The target was a ketosteroid isomerase-related protein from Actinomycetes, possibly a single domain of it. Its site combined a helix, neighbouring loops and several strands, and the binder was a nanobody. All structures and binding effects described here were predicted by computation, and none was measured.

Target sequence: MLDHVNARPGDIDGATTTDEVRSALERYHDAVNRHDLDAVVAAFTDDGLIDCTPPPDGERYEGAAGVRALFRQLFDSDERTFETEELIVAGDRAVVRWRHHWVDAAGRPGHVRGVDVLRVRHGRIAEKLSYVKG

Starting nanobody: QVQLVESGGGLVQPGGSLRLSCAASGSVFGIYRMGWYRQAPGEQRESVASMFLSGRAKYADSVKGRFTISRDNAKNTVALQMNSLKPEDTAVYYCHAVQIIGDSLSDYWGQGTQVTVSS

Predicted starting complex, target first:
């Protein structure tokens, strides 16, 4: 019995497309680079999770209030630019290889790289798990 | 782990000047903001001045034109030049640093140095 999910009329309810995931992440990353706190919060589901990684087990921020609290702090200090190096999409999951880059007062460039593992639901980020290259 | 060590506090008459200094040591990569907070007895801790890695500075309205923050990124130091001091500037002054690695944000605080402006 072949049991595969091809797009059929009536069978696409709830299915997440690659374009939906890509568009959700693009909106989110653009909002981050604009320091647009309301747009960042809106990019997550109402129960969205951010798992940031201070060692050993990170810190979790949940829901609109958690997302807002994290990015309010970041935007107060953060002059970095976020850049996607690679996007890999598999169903409703994504892996983003990223870099943050900046220029200091002496004009010297700096950067740091990392990976996010994400889940997208209905055009919004439900999970963002972050790992910084050490 | 970042350690912050302040110096330069003391007693001064109204209209006088002091210069506070703070040095960061330890794992100093990713310190994007350094600055100064102050707290008078019975008051909330308030931001006085901040300087970003880019050289951009922010000041509390109450100190604009009187205080100047400077930062030496190579030495991981921040200083606060306080001129035209007033009795209301009397407080414990704390060095503050914000480190960001990815989306992980950590705050670090010095032990504080007393500034007393008294006639």
């Amino acid at each position: 019995m072949l049991d595969h999910v091809n797009a059929r009329p009536g069978d696409i309810d709830g299915a997440t497309t690659t374009d939906e995931v890509r568009s959700a992440l693009e909106r989110y990353h653009d909002a981050v680079n604009r320091h647009d706190l309301d747009a960042v919060v809106a990019a997550f589901t109402d129960d969205g999770l951010i798992d940031c990684t201070p060692p050993p087990d990170g810190e979790r921020y949940e829901g609109a209030a958690g997302v807002r609290a994290l990015f309010r702090q970041l935007f107060d200090s953060d002059e970095r630019t976020f850049e996607t190096e690679e996007l890999i999409v598999a169903g409703d999951r994504a892996v983003v290889r990223w870099r943050h880059h900046w220029v200091d007062a002496a004009g010297r460039p700096g950067h740091v790289r990392g990976v996010d593992v994400l889940r997208v639901r209905h055009g919004r980020i439900a999970e963002k798990l972050s790992y910084v290259k050490g | 782990q970042v350690q912050l060590v302040e110096s330069g506090g003391g007693l001064v008459q109204p209209g006088g000047s002091l210069r506070l200094s703070c040095a960061a040591s330890g794992s100093v990569f990713g310190i994007y903001r350094m600055g100064w907070y102050r707290q008078a007895p019975g008051e909330q801790r308030e931001s006085v001045a901040s300087m970003f890695l880019s050289g951009r500075a922010k000041y509390a309205d109450s100190v604009k034109g009187r205080f100047t923050i400077s930062r030496d990124n190579a030495k991981n130091t921040v200083a606060l030049q306080m001129n035209s001091l007033k009795p209301e500037d009397t407080a414990v002054y704390y060095c503050h640093a914000v480190q960001i690695i990815g989306d992980s944000l950590s705050d670090y605080w010095g032990q504080g140095t007393q500034v007393t402006v008294s006639s």

Residues were numbered sequentially along each chain, not by an antibody scheme. At the start, the binder's CDR1 met target Ser77, Arg80 and Trp102. CDR2 engaged target Glu79 and Ala105, while CDR3 lay against the target helix around Leu74 and reached Lys128. Each mutant was made from, and compared with, the best design so far, called the working design.

The Gly55Glu mutant fell far below the starting design in predicted binding. Gly55, in CDR2, had only grazed target Ala105, and the mutant could not be placed reliably on the target. The loop may have needed glycine's backbone freedom.

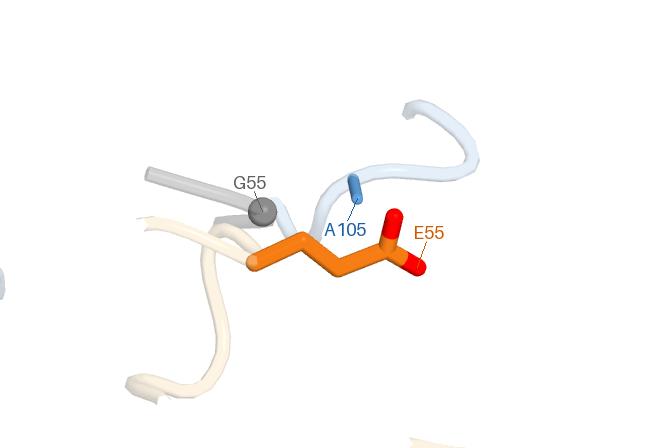
Gly55Glu is shown near target Ala105, with the old side chain gray, the new one orange and target residues blue. Dashes in these pictures mark polar contacts in a single prediction; the discussion ignores those that don't recur across predictions.

With Ile100Phe + Ser104Asn, the binder was predicted to bind far less tightly. In CDR3, Ile100 had nestled among target Leu74, Ser77, Asp78 and Arg80, whereas Ser104 had merely brushed the target around Pro54. No dependable complex emerged. An aromatic ring may have fitted position 100 poorly, although the substitutions were not separated.

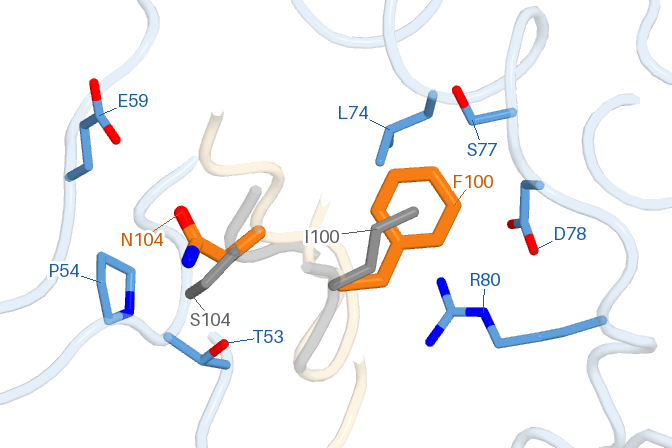
Ile100Phe + Ser104Asn is shown with target Pro54, Leu74, Ser77, Asp78 and Arg80.

The computed effect of Leu53Ile + Ser104His on binding was positive, and this mutant became the working design. In CDR2, Ile53 kept leucine's packing against target Trp102 and its backbone hydrogen bond with Ala105, but lost contact with Asp104. The binder's His104 rested against target Pro54, which serine had scarcely reached. Ring-against-ring packing plausibly helped, but neither substitution could be credited alone.

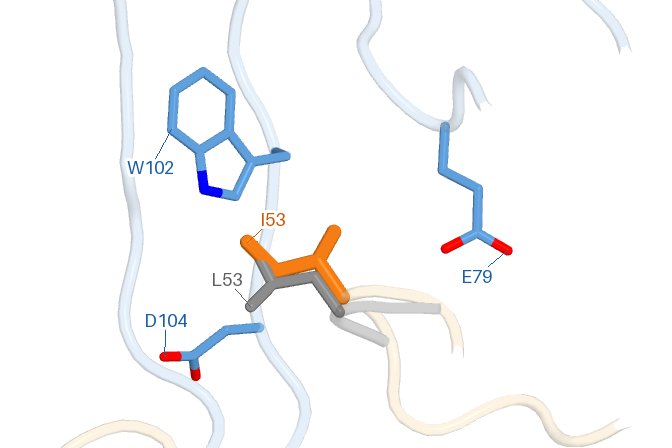
Leu53Ile is shown with target Glu79, Trp102 and Asp104.

The Arg33Lys + Ile100Pro mutant greatly underperformed the working design in modelled binding. Arg33, in CDR1, had hydrogen-bonded to target Ser77 and the backbone of Asp76. Lysine kept the charge but lacked arginine's broad hydrogen-bonding head, and it found no lasting partner. Pro100 retained only target Arg80 from isoleucine's patch. Elsewhere, binder Ser54 lost its backbone bond to target Glu79, and binder Val98 left target Ser77.

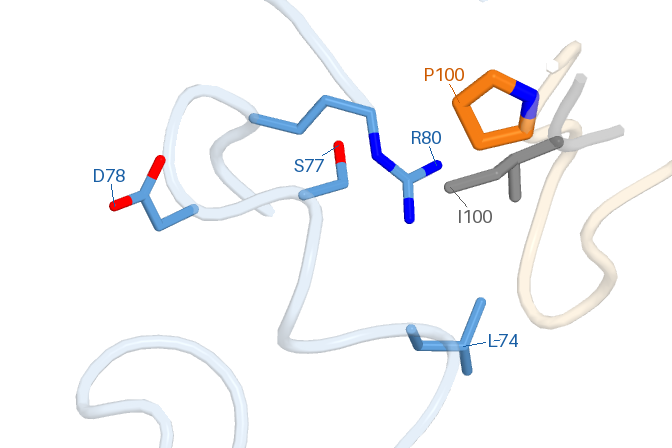
Ile100Pro is shown with target Leu74, Ser77, Asp78 and Arg80.

With Gly55Tyr + Leu105Tyr, the binder was expected to hold the target much less tightly. Tyr55 leaned on target Ala105, and Tyr105, in CDR3, met target Gln73 and Leu74 as leucine had. These contacts did not explain the loss.

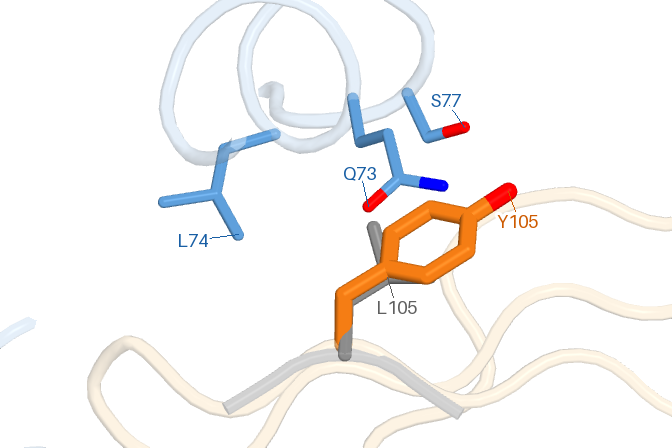
Leu105Tyr is shown with target Gln73, Leu74 and Ser77.

Arg33Tyr + Arg56His had a strongly negative effect on predicted binding. It removed both the arginine that bonded to target Asp76 and Ser77 and the CDR2 arginine that formed a salt bridge with target Glu79. The mutant had no trustworthy placement, perhaps because it had given up positive charge beside an acidic stretch of the target.

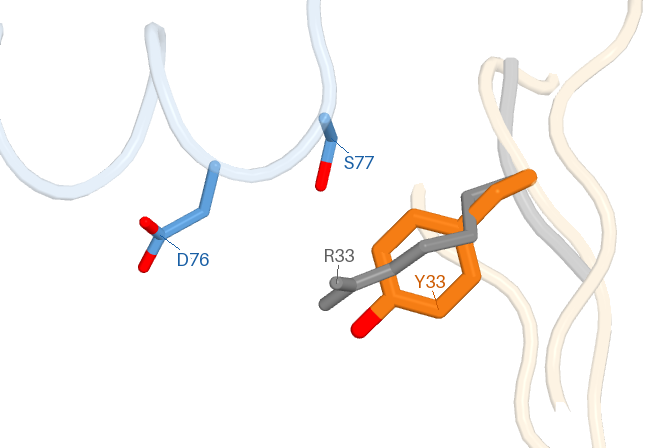
Arg33Tyr is laid onto the earlier design's pose, beside target Asp76 and Ser77.

The Ser54Asp + Gly102Ile mutant trailed the working design by a wide margin in computed binding. Ser54, in CDR2, had hydrogen-bonded to target Glu79 through backbone and side chain, and the backbone of Gly102, in CDR3, had bonded to target Arg80. The new arrangement was uncertain. Aspartate may have repelled Glu79, and isoleucine may have crowded the space around the glycine.

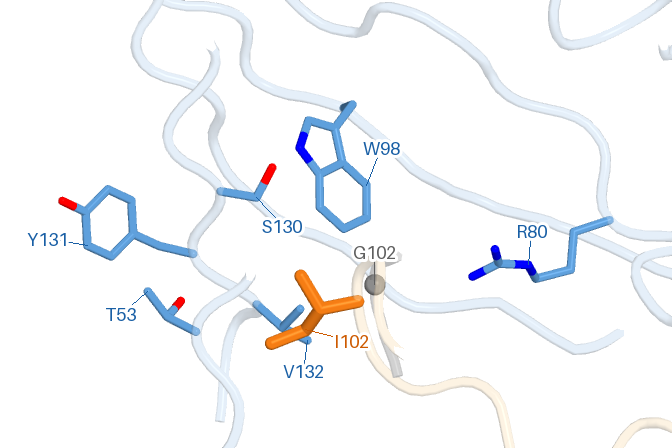
Gly102Ile is laid onto the earlier design's pose, near target Arg80, Trp98, Ser130 and Val132.

With Ile53Leu + His104Gly, the modelled binder appeared to bind less tightly. Leu53 recovered its contact with target Asp104. The binder's Gly104 exchanged packing against target Pro54 for a backbone hydrogen bond to Thr53, and binder Asp103 gained a bond to target Ser130. These additions apparently did not make up for losing the histidine, the isoleucine or both.

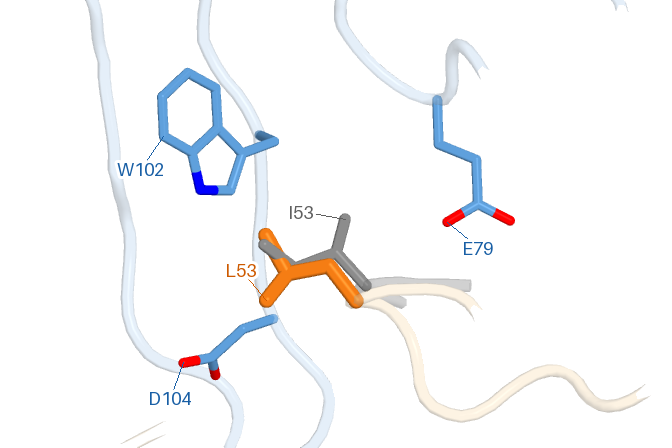
Ile53Leu is shown with target Glu79, Trp102 and Asp104.

The predicted effect of Gly55Pro on binding was strongly negative. Proline made fuller contact with target Ala105 than glycine had, so lost packing was an unlikely cause. Together with the glutamate and tyrosine mutants, this suggested that position 55 needed a backbone shape that glycine adopts most easily.

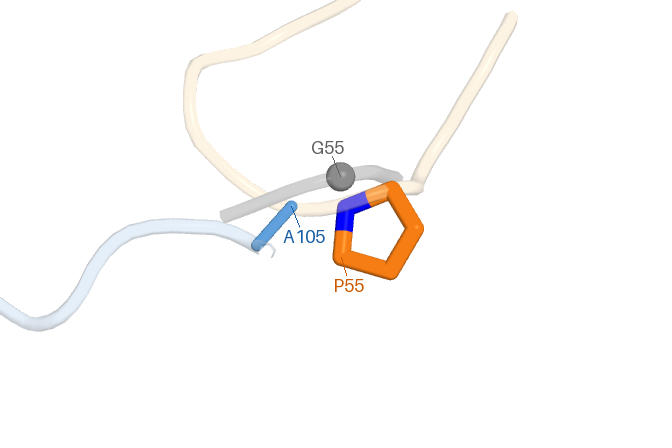
Gly55Pro is shown beside target Ala105.

The Phe29Gly + Asp103Glu mutant underperformed the working design in predicted binding. Phe29, in CDR1, had been lying against target Val112, and glycine offered nothing in its place. In CDR3, Glu103 kept aspartate's salt bridge to target Lys128 and added contact with Phe71, but its longer reach brought it near the target's negatively charged Asp116. Binder Leu105 also lost touch with target Leu74. Either lost packing or charge repulsion could have been responsible.

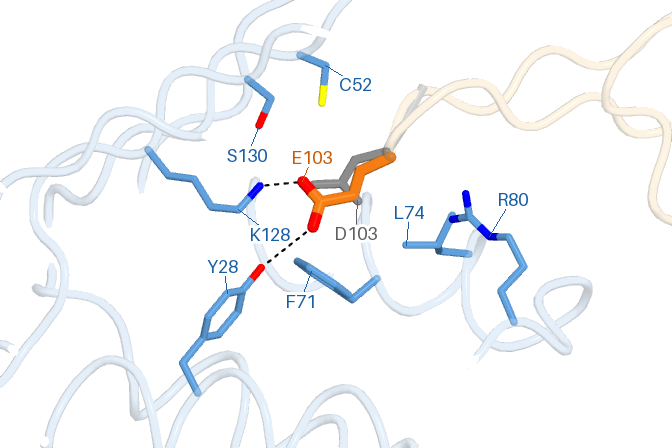
Asp103Glu is shown with target Phe71, Leu74, Arg80 and Lys128.

With Arg33Lys + Ser54Tyr, the binder was computed to bind far less tightly. Lysine again failed to reproduce arginine's bonds to target Asp76 and Ser77. Tyr54 bonded to the backbone of target Ser77 but only lay against Glu79, to which serine had hydrogen-bonded. Binder Phe52 and Val98 lost packing in the same region, and a new contact between binder His104 and target Cys52 seemingly could not compensate.

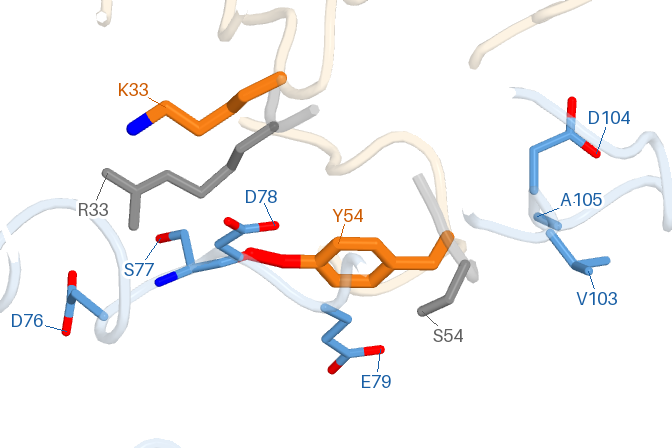
Arg33Lys + Ser54Tyr is shown with target Asp76, Ser77, Asp78 and Glu79.

Ile53Phe + Ile100Asp had a sharply negative effect on modelled binding. The isoleucines had covered target Trp102 and the patch around Leu74, respectively, and no reliable complex was found without them. Burying a charge near target Asp78 was a plausible cost, as was the extra bulk at binder position 53.

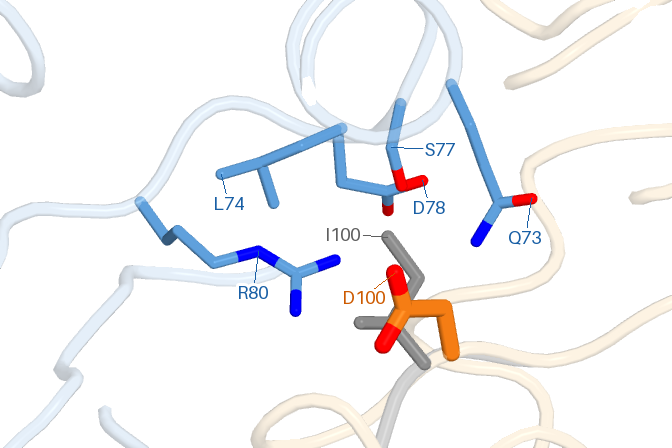
Ile100Asp is shown with target Gln73, Leu74, Ser77, Asp78 and Arg80.

The Leu105Val mutant outperformed the working design in predicted binding and took its place. Valine touched the same target helix residues, Gln73 and Leu74. The gain belonged to this substitution alone, though the contacts did not reveal why. A compact hydrophobic side chain may have settled against the helix more easily.

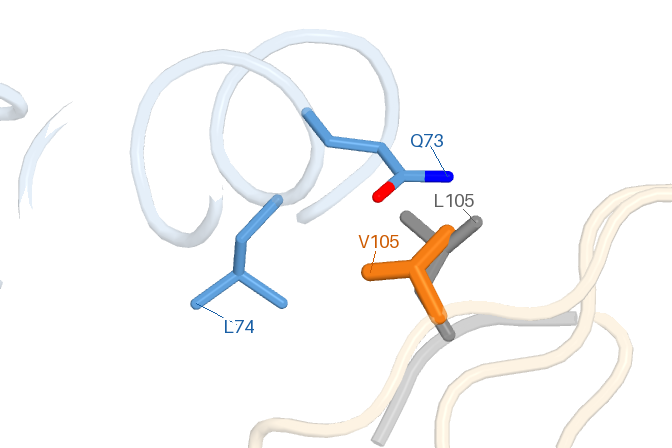
Leu105Val is shown with target Gln73 and Leu74.

With Arg33Asn + Ser54Gly, the binder was predicted to bind much more weakly. Asn33 still hydrogen-bonded to target Ser77, but this shorter, neutral side chain lost arginine's bond to the Asp76 backbone. Gly54 only skimmed target Glu79, without serine's hydrogen bonds. These polar losses probably outweighed new packing between binder Asp103 and target Leu74.

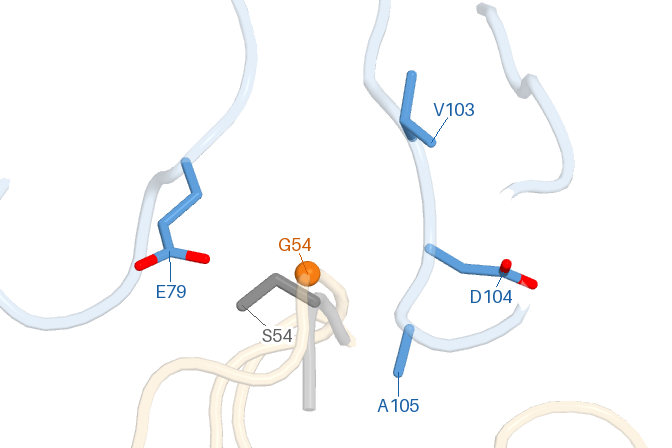
Ser54Gly is shown with target Glu79, Val103, Asp104 and Ala105.

The computed effect of Arg33Tyr + Ile100Tyr on binding was strongly negative. Both original residues had converged on target Ser77, and the mutant's position could not be established. Two large rings may have been too much for that end of the helix.

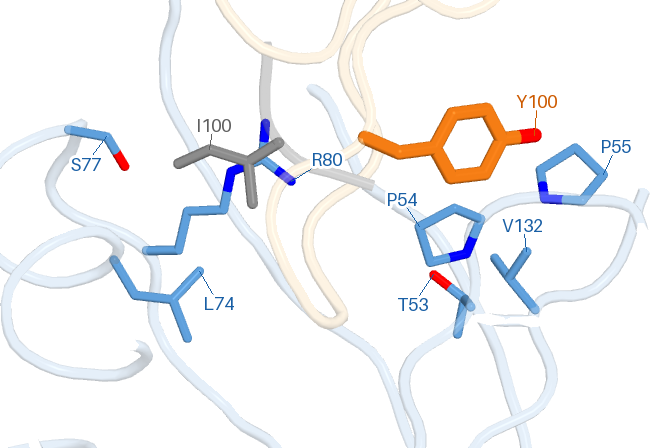
Ile100Tyr is shown with target Pro54, Leu74, Ser77 and Arg80.

The Phe29Ile + Tyr32Phe mutant surpassed the working design in modelled binding and was carried forward. In CDR1, Ile29 touched target Trp102 as well as Val112, while Phe32 kept tyrosine's packing against target Arg80 and Trp102, suggesting that the hydroxyl was dispensable. Binder Ile53 and framework Asn73 also gained contact with target Asp104. A closer hydrophobic fit around Trp102 was a reasonable inference, with the credit belonging to the pair.

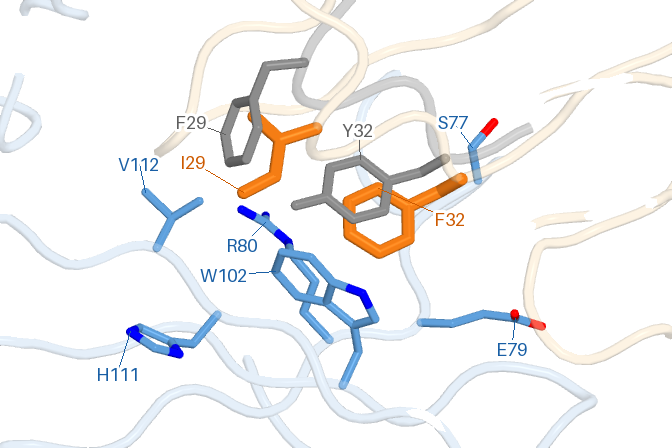
Phe29Ile + Tyr32Phe is shown with target Arg80, Trp102, His111 and Val112.

With Ser54Ile + Val98Gln, the binder was expected to bind less tightly. Ile54 replaced hydrogen bonding to target Glu79 with simple packing. Gln98, in CDR3, made the opposite exchange at target Ser77, which binder Phe32 now also touched. Depriving a carboxylate of its polar partner was a likely cost, although glutamine's part remained unknown.

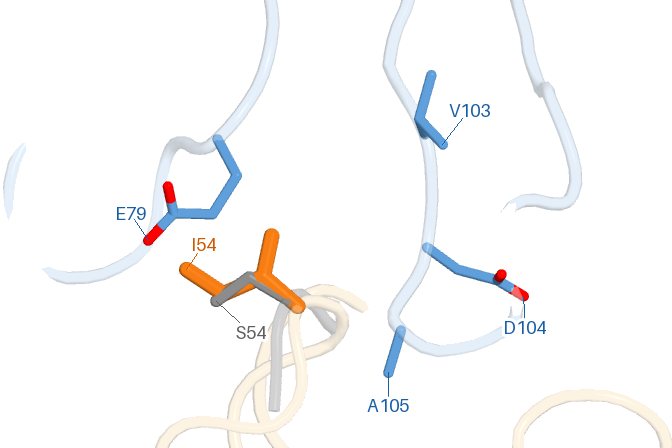
Ser54Ile is shown with target Glu79, Val103, Asp104 and Ala105.

Gly102Phe had a large negative effect on predicted binding. The backbone bond to target Arg80 survived, the ring reached target Phe82, Trp98, His100, Asp116 and Ser130, and binder Asp103 gained contacts with target Cys52 and Thr53. However, binder Ile29 came away from target Val112, and binder Ile100 from target Leu74. Accommodating the ring may have displaced packing that mattered more than the contacts it added.

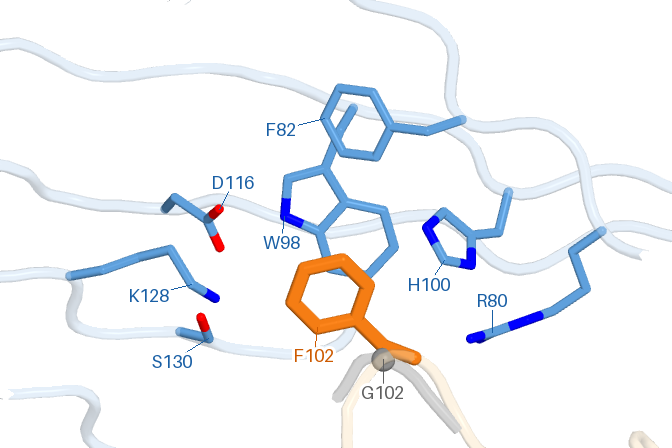
Gly102Phe is shown with target Arg80, Phe82, Trp98, His100, Asp116 and Ser130.

The best design overall carried Phe29Ile + Tyr32Phe + Leu53Ile + Ser104His + Leu105Val. Its predicted binding was far better than that of the starting nanobody, and its interface was modelled with confidence.

Final nanobody: QVQLVESGGGLVQPGGSLRLSCAASGSVIGIFRMGWYRQAPGEQRESVASMFISGRAKYADSVKGRFTISRDNAKNTVALQMNSLKPEDTAVYYCHAVQIIGDHVSDYWGQGTQVTVSS

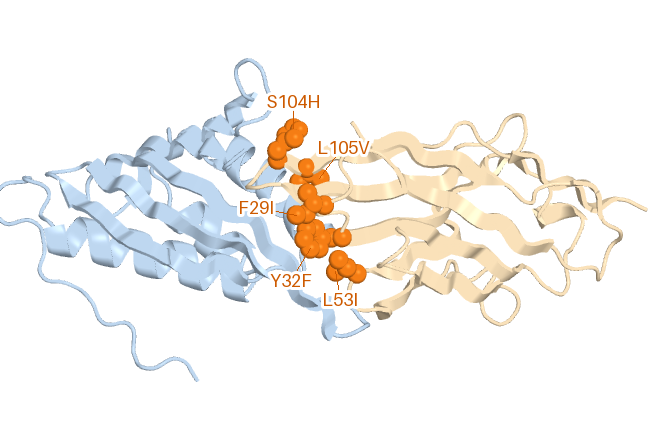
The whole final complex is shown with the target pale blue, the binder pale orange and the side chains that differ from the start as orange spheres.

Taken together, the predictions favored polar partners for the target stretch from Asp76 to Glu79: arginine at binder positions 33 and 56, and a small hydrogen-bonding serine at 54. They also favored keeping binder Asp103 paired with target Lys128. Around these sat hydrophobic packing, with binder Ile29, Phe32 and Ile53 near target Trp102 and Asp104, binder Phe52, Val98, Ile100 and Val105 along the target helix, and binder Ile101 against target Val112 and Val132. Binder His104 supplied a ring for target Pro54. Most of these preferences were tentative, since they came from paired substitutions or from contacts never varied.

The clearest predicted preferences, from single substitutions, were for valine over leucine at binder position 105 and for glycine at 55 and 102. The predictions argued against replacing those glycines or Arg33, against aromatic, acidic or proline residues at 100, and against bringing negative charge close to the target's carboxylates.